User: The target is a DUF1330 domain-containing protein from Alphaproteobacteria: MNVNLTQTEFTQWYGAGNDGNAPTVAQWSEVLARPADKPVTLINFFKLREKARYDDKQDEVSGEDAFGKYAAVSIPTMERVGGKFLFVGPYKGMFLGQDEDWDLVAIGSYPDLQALVALYADEGYREVFHHRTAACERQKVIVCGD

The starting design is a 77-residue minibinder: SKKFAIGLSLMKAYLMLNQPEEQQKIIAQQIVDLLEPVAKPGDKNIIKLIEMAKNNDDPKDIVKQATKVNQDHLASS

Predicted starting complex, target first:
């Protein structure tokens, strides 16, 4: 069908992911190859900047405020495509394992692959995603399933 | 910060939509706890959101109010 075309479009929209702010080509390929009817869970970790950086330039807007610009559009869009939050809250440290340093953890569930695809293909979501990149010193998103 | 508390409150409001009633009450109290320390007497929309959360209003209405608070705050900054 359109799996390869969709991967190409996502890469054009979000870039190749070499800076860790978007999926790489390989990461897109892997998630898009999942069974279409199986749920997808994403575990998001965000480390926010003190000051946002747009186009490698520090801005007066805080990282938190830049993230808010992203969230104002992305959160309603996630609900519209059928996504649900399973957890949202501050990172409070490691209970076990090597030390890590994060600010916020959000866990989202999508009923199927098409819901996840619809989120990232949404025009409004694409337009605001750069605010998430500007807000984050670092981010990590883990794909989980059944 | 006030801006972060507003954003996190919006995320928690959306979390409530998909939770059983007992968990909705817990999350509503979390919204109160986030916003009360940063609300000033002139923050009418934030104060209204706090009151709605304390009253355990319908999560859909809390989402609408939290969205309004977030939009107003972004416009003023």
């Amino acid at each position: 069908m359109n799996v390869n075309l969709t991967q190409t479009e996502f890469t054009q929209w979000y870039g190749a992911g070499n800076d860790g702010n978007a999926p790489t080509v390989a990461q897109w390929s892997e998630v898009l190859a999942r069974p279409a009817d199986k749920p997808v869970t994403l575990i998001n970790f965000f480390k926010l900047r003190e000051k946002a950086r747009y186009d490698d330039k520090q801005d007066e807007v805080s990282g938190e405020d830049a993230f808010g610009k992203y969230a104002a559009v992305s959160i309603p869009t996630m609900e519209r495509v059928g996504g649900k939050f399973l957890f949202v809250g501050p990172y409070k440290g490691m209970f076990l394992g090597q030390d890590e340093d994060w600010d916020l953890v959000a866990i989202g569930s999508y009923p199927d692959l098409q819901a996840l695809v619809a989120l990232y293909a949404d025009e409004g979501y694409r337009e605001v995603f750069h605010h998430r990149t500007a807000a984050c010193e670092r981010q990590k998103v883990i794909v989980c399933g059944d | 910060s006030k801006k972060f508390a507003i954003g996190l409150s919006l995320m928690k409001a959306y979390l409530m939509l998909n939770q059983p009633e007992e968990q909705q009450k817990i999350i509503a109290q979390q919204i109160v706890d986030l916003l009360e320390p940063v609300a000033k007497p002139g923050d009418k929309n934030i104060i209204k959101l706090i009151e709605m959360a304390k009253n355990n209003d319908d999560p859909k209405d809390i989402v609408k109010q939290a969205t309004k608070v977030n939009q107003d705050h972004l416009a003023s900054s």

Where do they meet?

Reply: The binder's first helix lies across a site built from helices and strands. Its Phe4, Met11, Tyr14 and Leu15 cover hydrophobic target residues, including Leu48, Ile75, Phe85 and Val88. The target's Glu64 and Asp65 border one end, and its Glu79 and Lys84 the other. The binder's fourth helix rests against target Gly68 and Lys69. All structures and binding outcomes here are predicted, not measured.

User: Each step edits the best design so far, the template. What comes of swapping binder leucine 17 to phenylalanine and asparagine 18 to aspartate?

Reply: In the first helix, Leu17 grazes target Glu79 and Asn18 leans on target Lys84. The pair ranks worse, so the template stays. No reliable pose emerges, and neither swap can be blamed alone.

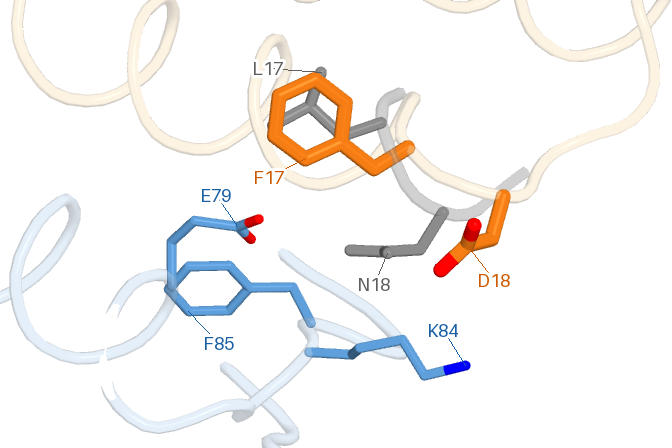
Leucine 17 to phenylalanine and asparagine 18 to aspartate near target Glu79 and Lys84, with old side chains gray, new ones orange and target residues blue. Dashes in these pictures mark polar contacts in a single prediction; the discussion ignores those that don't recur across predictions.

User: How about phenylalanine 4 to leucine with leucine 15 to methionine?

Reply: Phe4 touches target Leu48 and Glu64, while Leu15 lies along the target's strand at Phe85, Leu86 and Phe87. Computed binding is about level, and neither swap is kept. The binder shifts, with Leu4 meeting target Glu64 and Phe67, and Met15 trading target Leu86 for Val88. New contacts elsewhere may offset those lost.

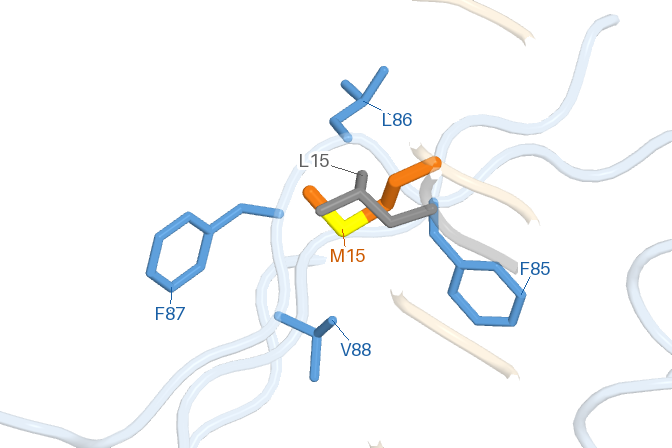
Leucine 15 to methionine, beside target Phe85 through Val88.

User: And leucine 15 to proline?

Reply: This replaces the same strand-facing leucine and is expected to hurt, so it is dropped. The binder cannot be placed with confidence. Proline lacks the backbone hydrogen a helix uses for bonding, so it probably distorts the first helix.

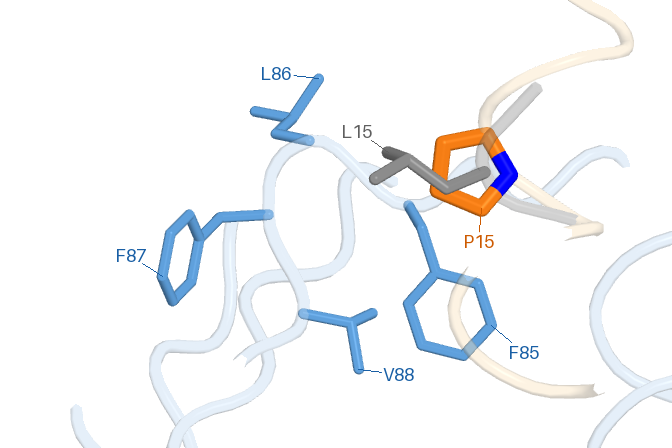
Leucine 15 to proline, laid onto the earlier design's pose beside target Phe85 through Val88.

User: What does phenylalanine 4 to isoleucine do?

Reply: It removes the ring lying against target Leu48 and Glu64. The variant ranks worse, and Phe4 stays. There is no dependable pose, but isoleucine branches close to the backbone and may fit this helical position poorly.

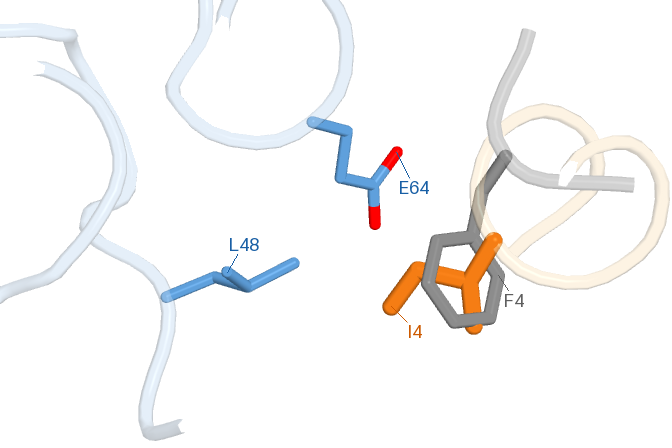
Phenylalanine 4 to isoleucine, with target Leu48 and Glu64.

User: Suppose the swaps are phenylalanine 4 to lysine and leucine 17 to tyrosine?

Reply: Phe4 has those same partners, and Leu17 only brushes target Glu79. Computed binding goes down, and both swaps are discarded. The pose is uncertain. A charge beside the target's oily Leu48 could be costly, though the tyrosine may contribute too.

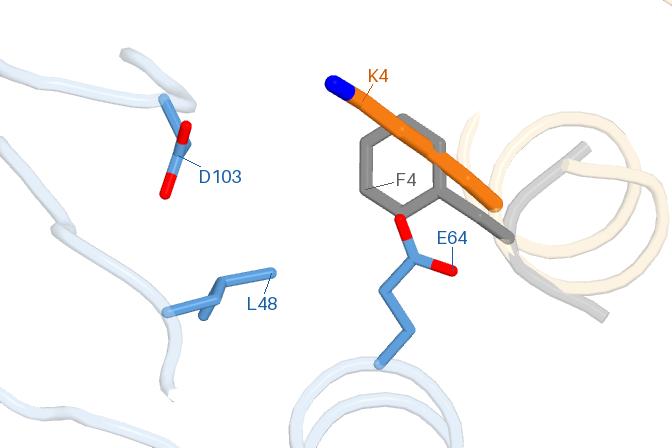
Phenylalanine 4 to lysine, near target Leu48, Glu64 and Asp103.

User: What about serine 1 to threonine plus phenylalanine 4 to methionine?

Reply: Ser1, in the loop at the binder's tip, hydrogen-bonds to target Glu64, which Phe4 also touches. Together the swaps are predicted to impair binding, so the template holds. Without a trustworthy pose, contacts cannot explain the loss.

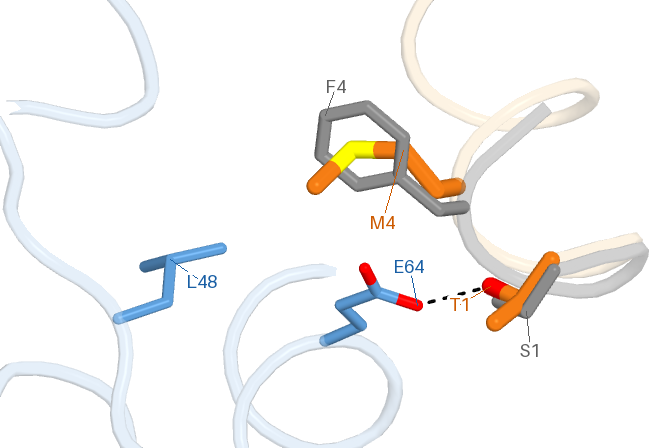
Serine 1 to threonine and phenylalanine 4 to methionine, with target Leu48 and Glu64.

User: How does asparagine 18 to histidine fare?

Reply: Asn18 sits at the end of the first helix, against target Lys84. The swap is expected to help, and it enters the template. His18 keeps that contact and adds a hydrogen bond to target Glu79, probably because its ring holds a donor farther out than asparagine can.

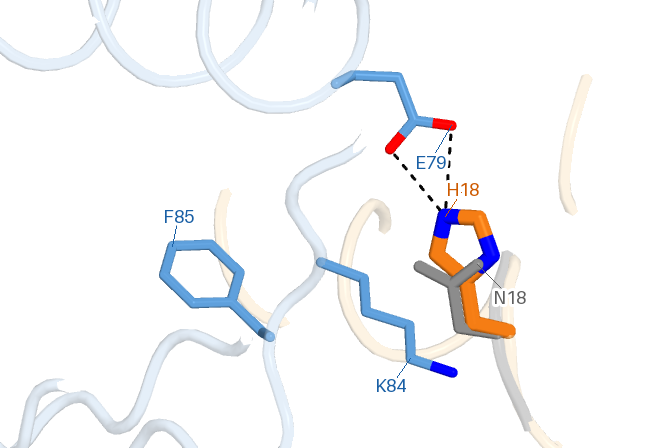
Asparagine 18 to histidine, among target Glu79, Lys84 and Phe85.

User: And leucine 8 to isoleucine?

Reply: Leu8, midway along the first helix, rests on target Val88. This step ranks far worse and is not kept. Ile8 touches target Leu104 instead, suggesting that moving the branch spoils a close fit against the strand, even though size is unchanged.

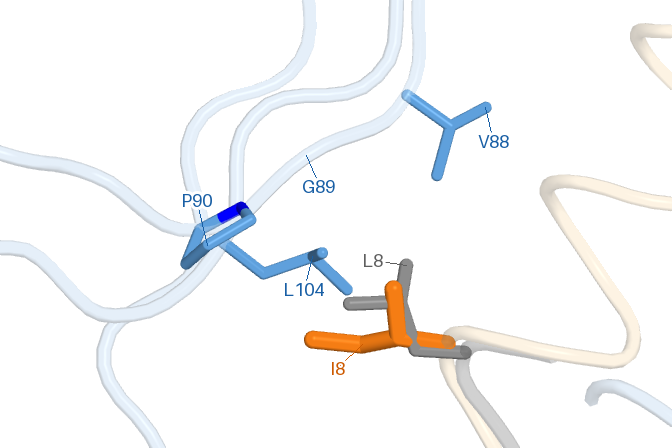
Leucine 8 to isoleucine, with target Val88, Gly89, Pro90 and Leu104.

User: What does serine 1 to threonine do alone?

Reply: Ser1 still bonds to target Glu64. Computed binding goes down, so serine stays. Thr1 preserves the hydrogen bond, but binder Phe4 loses target Leu48. The extra methyl group may nudge the start of the helix out of place.

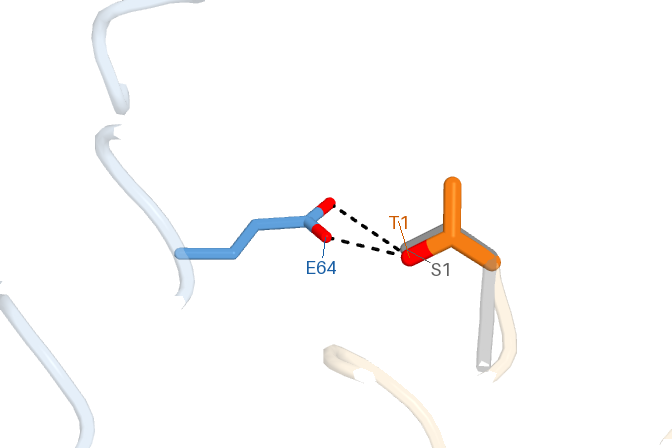
Serine 1 to threonine, beside target Glu64.

User: What happens with leucine 8 to alanine?

Reply: It trims the side chain touching target Val88 down to a methyl group. That is predicted to impair binding severely, and Leu8 remains. No convincing pose is found. Taken with the isoleucine result, this suggests the position needs both leucine's reach and its shape.

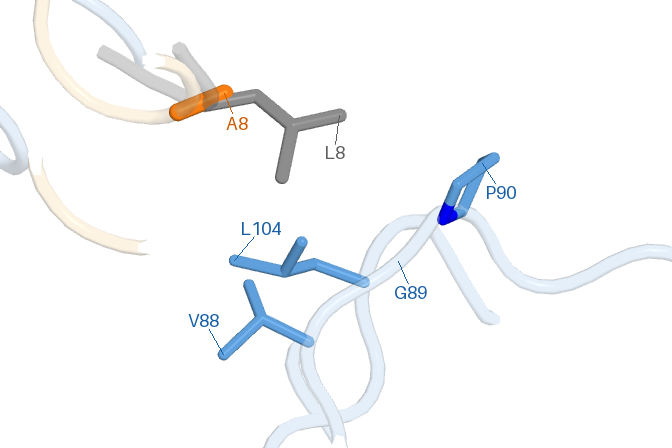
Leucine 8 to alanine, near target Val88, Pro90 and Leu104.

User: How about histidine 18 to asparagine with glutamine 19 to tryptophan?

Reply: His18 engages target Glu79 and Lys84, while Gln19, in the following loop, skims target Phe85. The pair ranks far worse and is set aside. Its placement is unresolved. Giving up histidine's hydrogen bond plausibly costs something, and the bulky tryptophan may add to that.

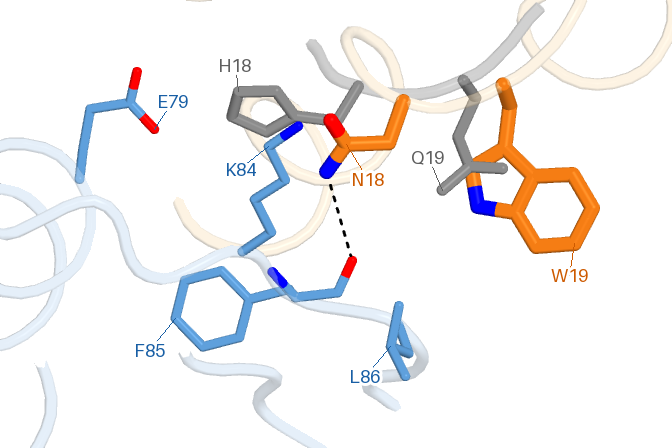
Histidine 18 to asparagine and glutamine 19 to tryptophan, with target Glu79, Lys84 and Phe85.

User: And glycine 7 to isoleucine?

Reply: Gly7, in the first helix, has no consistent contact with the target. Computed binding goes up sharply, making this the template. Ile7 settles against target Glu64, Phe67 and Gly68, while binder Lys3, Leu8 and Leu10 pick up target Glu64, Gly89 and Ile75, respectively. The side chain probably fills an empty space, and replacing flexible glycine may also steady the helix.

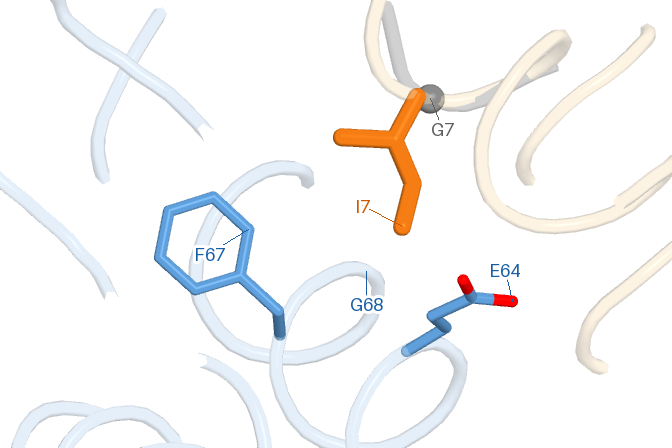
Glycine 7 to isoleucine, beside target Glu64, Phe67 and Gly68.

User: What follows from tyrosine 14 to lysine?

Reply: Tyr14 reaches from the first helix to target Ile75, Pro76, Glu79 and Phe85. The swap is expected to hurt badly and is dropped. Lys14 retains only Ile75 and Phe85, forming no salt bridge with Glu79. Binder Phe4 also loses target Pro90, and binder His73 its bond to target Asp65. A slender, charged chain apparently cannot replace the broad ring.

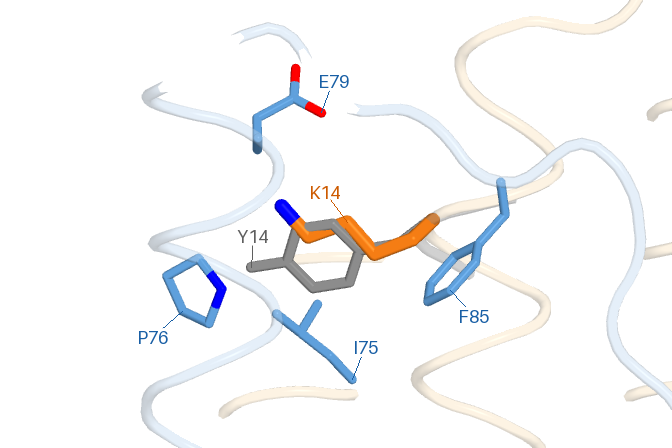
Tyrosine 14 to lysine, among target Ile75, Pro76, Glu79 and Phe85.

User: What about leucine 10 to phenylalanine with asparagine 70 to leucine?

Reply: Leu10, in the first helix, touches target Ile75, and Asn70, in the fourth, hydrogen-bonds to the backbone of target Gly68. The pair is predicted to improve binding, and both join the template. Phe10 spreads over target Ala71, Ala72, Ile75 and Pro76, while Leu70 meets Ala72. Binder Met11 gains target Phe67, though binder Leu8 loses target Gly89. The small alanines likely leave room for broader hydrophobic cover, but neither swap can be credited separately.

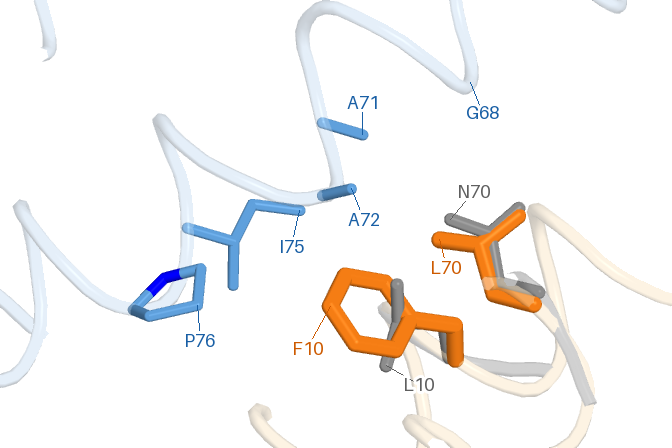
Leucine 10 to phenylalanine and asparagine 70 to leucine, with target Gly68, Ala71, Ala72, Ile75 and Pro76.

User: How does lysine 12 to arginine compare?

Reply: Lys12, in the first helix, hydrogen-bonds to the backbone of target Val88. The ranking hardly moves, so lysine stays. Arg12 makes the same bond, which suggests either donor serves.

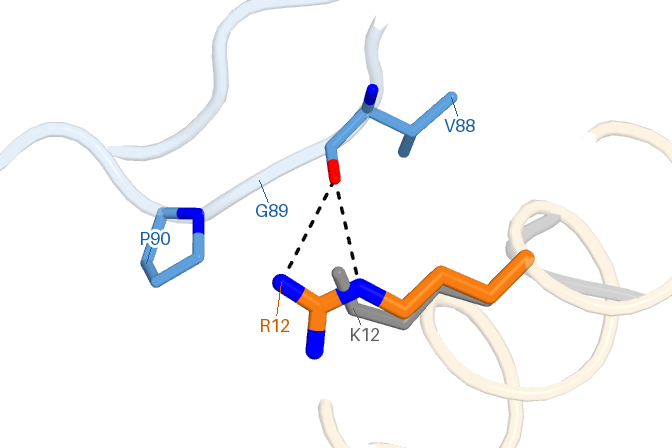
Lysine 12 to arginine, near target Val88, Gly89 and Pro90.

User: And lysine 12 to leucine with tyrosine 14 to phenylalanine?

Reply: Lys12 supplies that backbone bond, and Tyr14 spans the target's helix and strand. Computed binding holds roughly steady, leaving the template unchanged. Leu12 trades the bond for packing against target Val88, and Phe14 keeps all of tyrosine's partners. The ring seems to matter more than its hydroxyl.

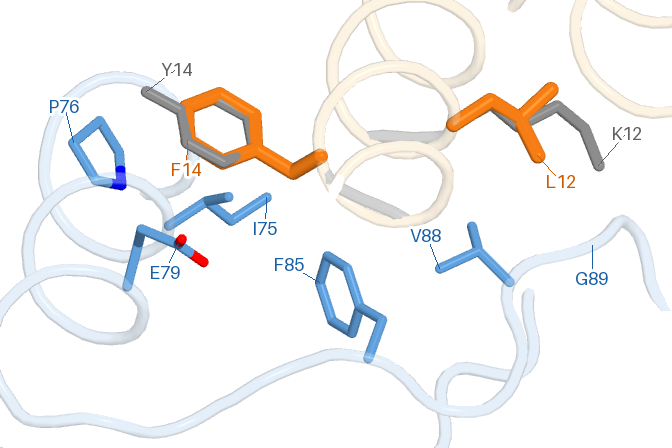
Lysine 12 to leucine and tyrosine 14 to phenylalanine, with target Ile75, Pro76, Phe85 and Val88.

User: What does leucine 15 to tyrosine do?

Reply: Leu15 still covers target Phe85, Leu86 and Phe87. This step ranks about the same and is not carried forward. Tyr15 adds target Val88 and a hydrogen bond to the backbone of Leu86, but binder Met11 loses target Phe85, so the changes may cancel.

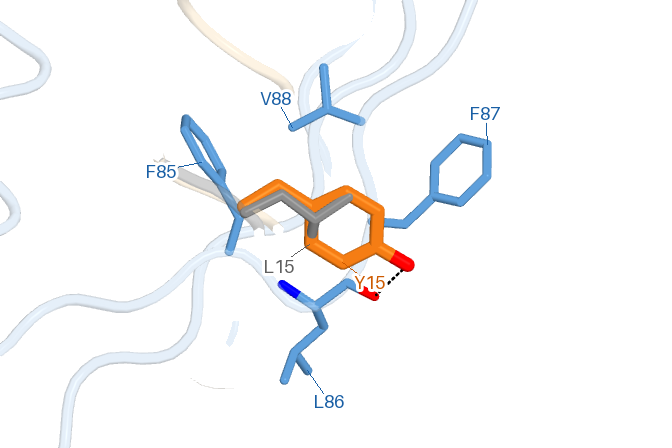
Leucine 15 to tyrosine, along target Phe85 through Val88.

User: And leucine 15 to isoleucine?

Reply: The starting strand contacts are the same. The variant ranks worse, so leucine stays. Ile15 exchanges target Leu86 for Val88, and binder Met11 loses target Phe67, Phe85 and Leu104. Branching near the backbone may alter how the helix sits, at a cost that new contacts from binder Leu8 and Leu74 do not repay.

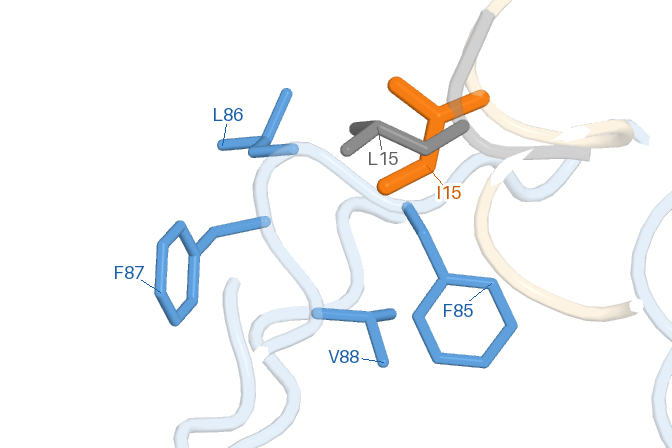
Leucine 15 to isoleucine, beside target Phe85 through Val88.

User: What about lysine 3 to methionine with glutamine 19 to histidine?

Reply: Lys3, early in the first helix, touches target Glu64 and forms a salt bridge with target Asp65. Gln19 only grazes target Phe85 and Leu86. The predicted effect is neutral, and neither swap is adopted. Met3 touches both acids without the bridge, and His19 remains peripheral. Contacts elsewhere are both gained and lost, so packing may make up for the missing charge.

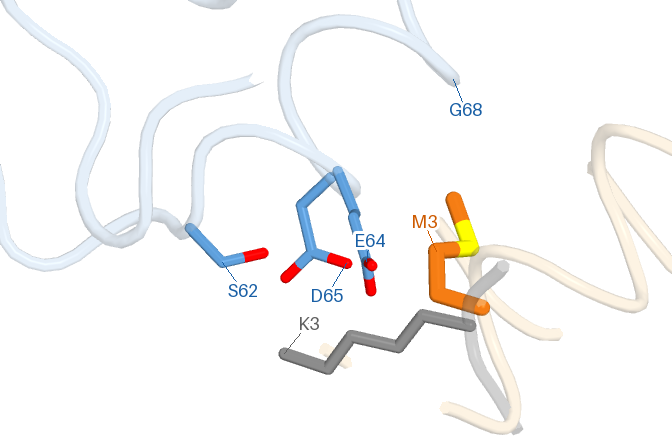
Lysine 3 to methionine, near target Ser62, Glu64, Asp65 and Gly68.

User: Which design ranks best overall?

Reply: It is the template carrying glycine 7 to isoleucine, leucine 10 to phenylalanine, asparagine 18 to histidine and asparagine 70 to leucine. It ranks far better than the start, with a confidently predicted interface.

Its sequence is: SKKFAIILSFMKAYLMLHQPEEQQKIIAQQIVDLLEPVAKPGDKNIIKLIEMAKNNDDPKDIVKQATKVLQDHLASS

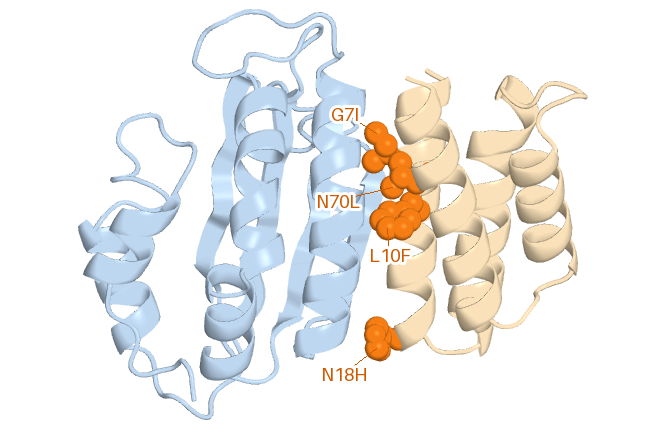
The whole final complex, with the target pale blue, the binder pale orange and side chains that differ from the start as orange spheres.

User: What does this target want from a binder?

Reply: The predictions favor a helix with a well-filled hydrophobic face and polar contacts at its ends. On the binder, that means isoleucine at 7 against the target's helix, leucine at 8 against its strand and an aromatic ring at 14 spanning both, supported by Phe4, Met11 and Leu15. Phe10 and Leu70 are favored as a pair. At the ends, Ser1 and His18 suit the target's Glu64 and Glu79.

There is some latitude at binder positions 3, 12 and 19, and for tyrosine at 15, although extra contacts alone do not ensure better computed binding. The predictions disfavor leaving 7 without a side chain, shrinking 8, and placing threonine at 1, lysine at 14 or proline at 15. They also make shape a local matter: isoleucine is favored at 7, yet expected to hurt at 4, 8 and 15.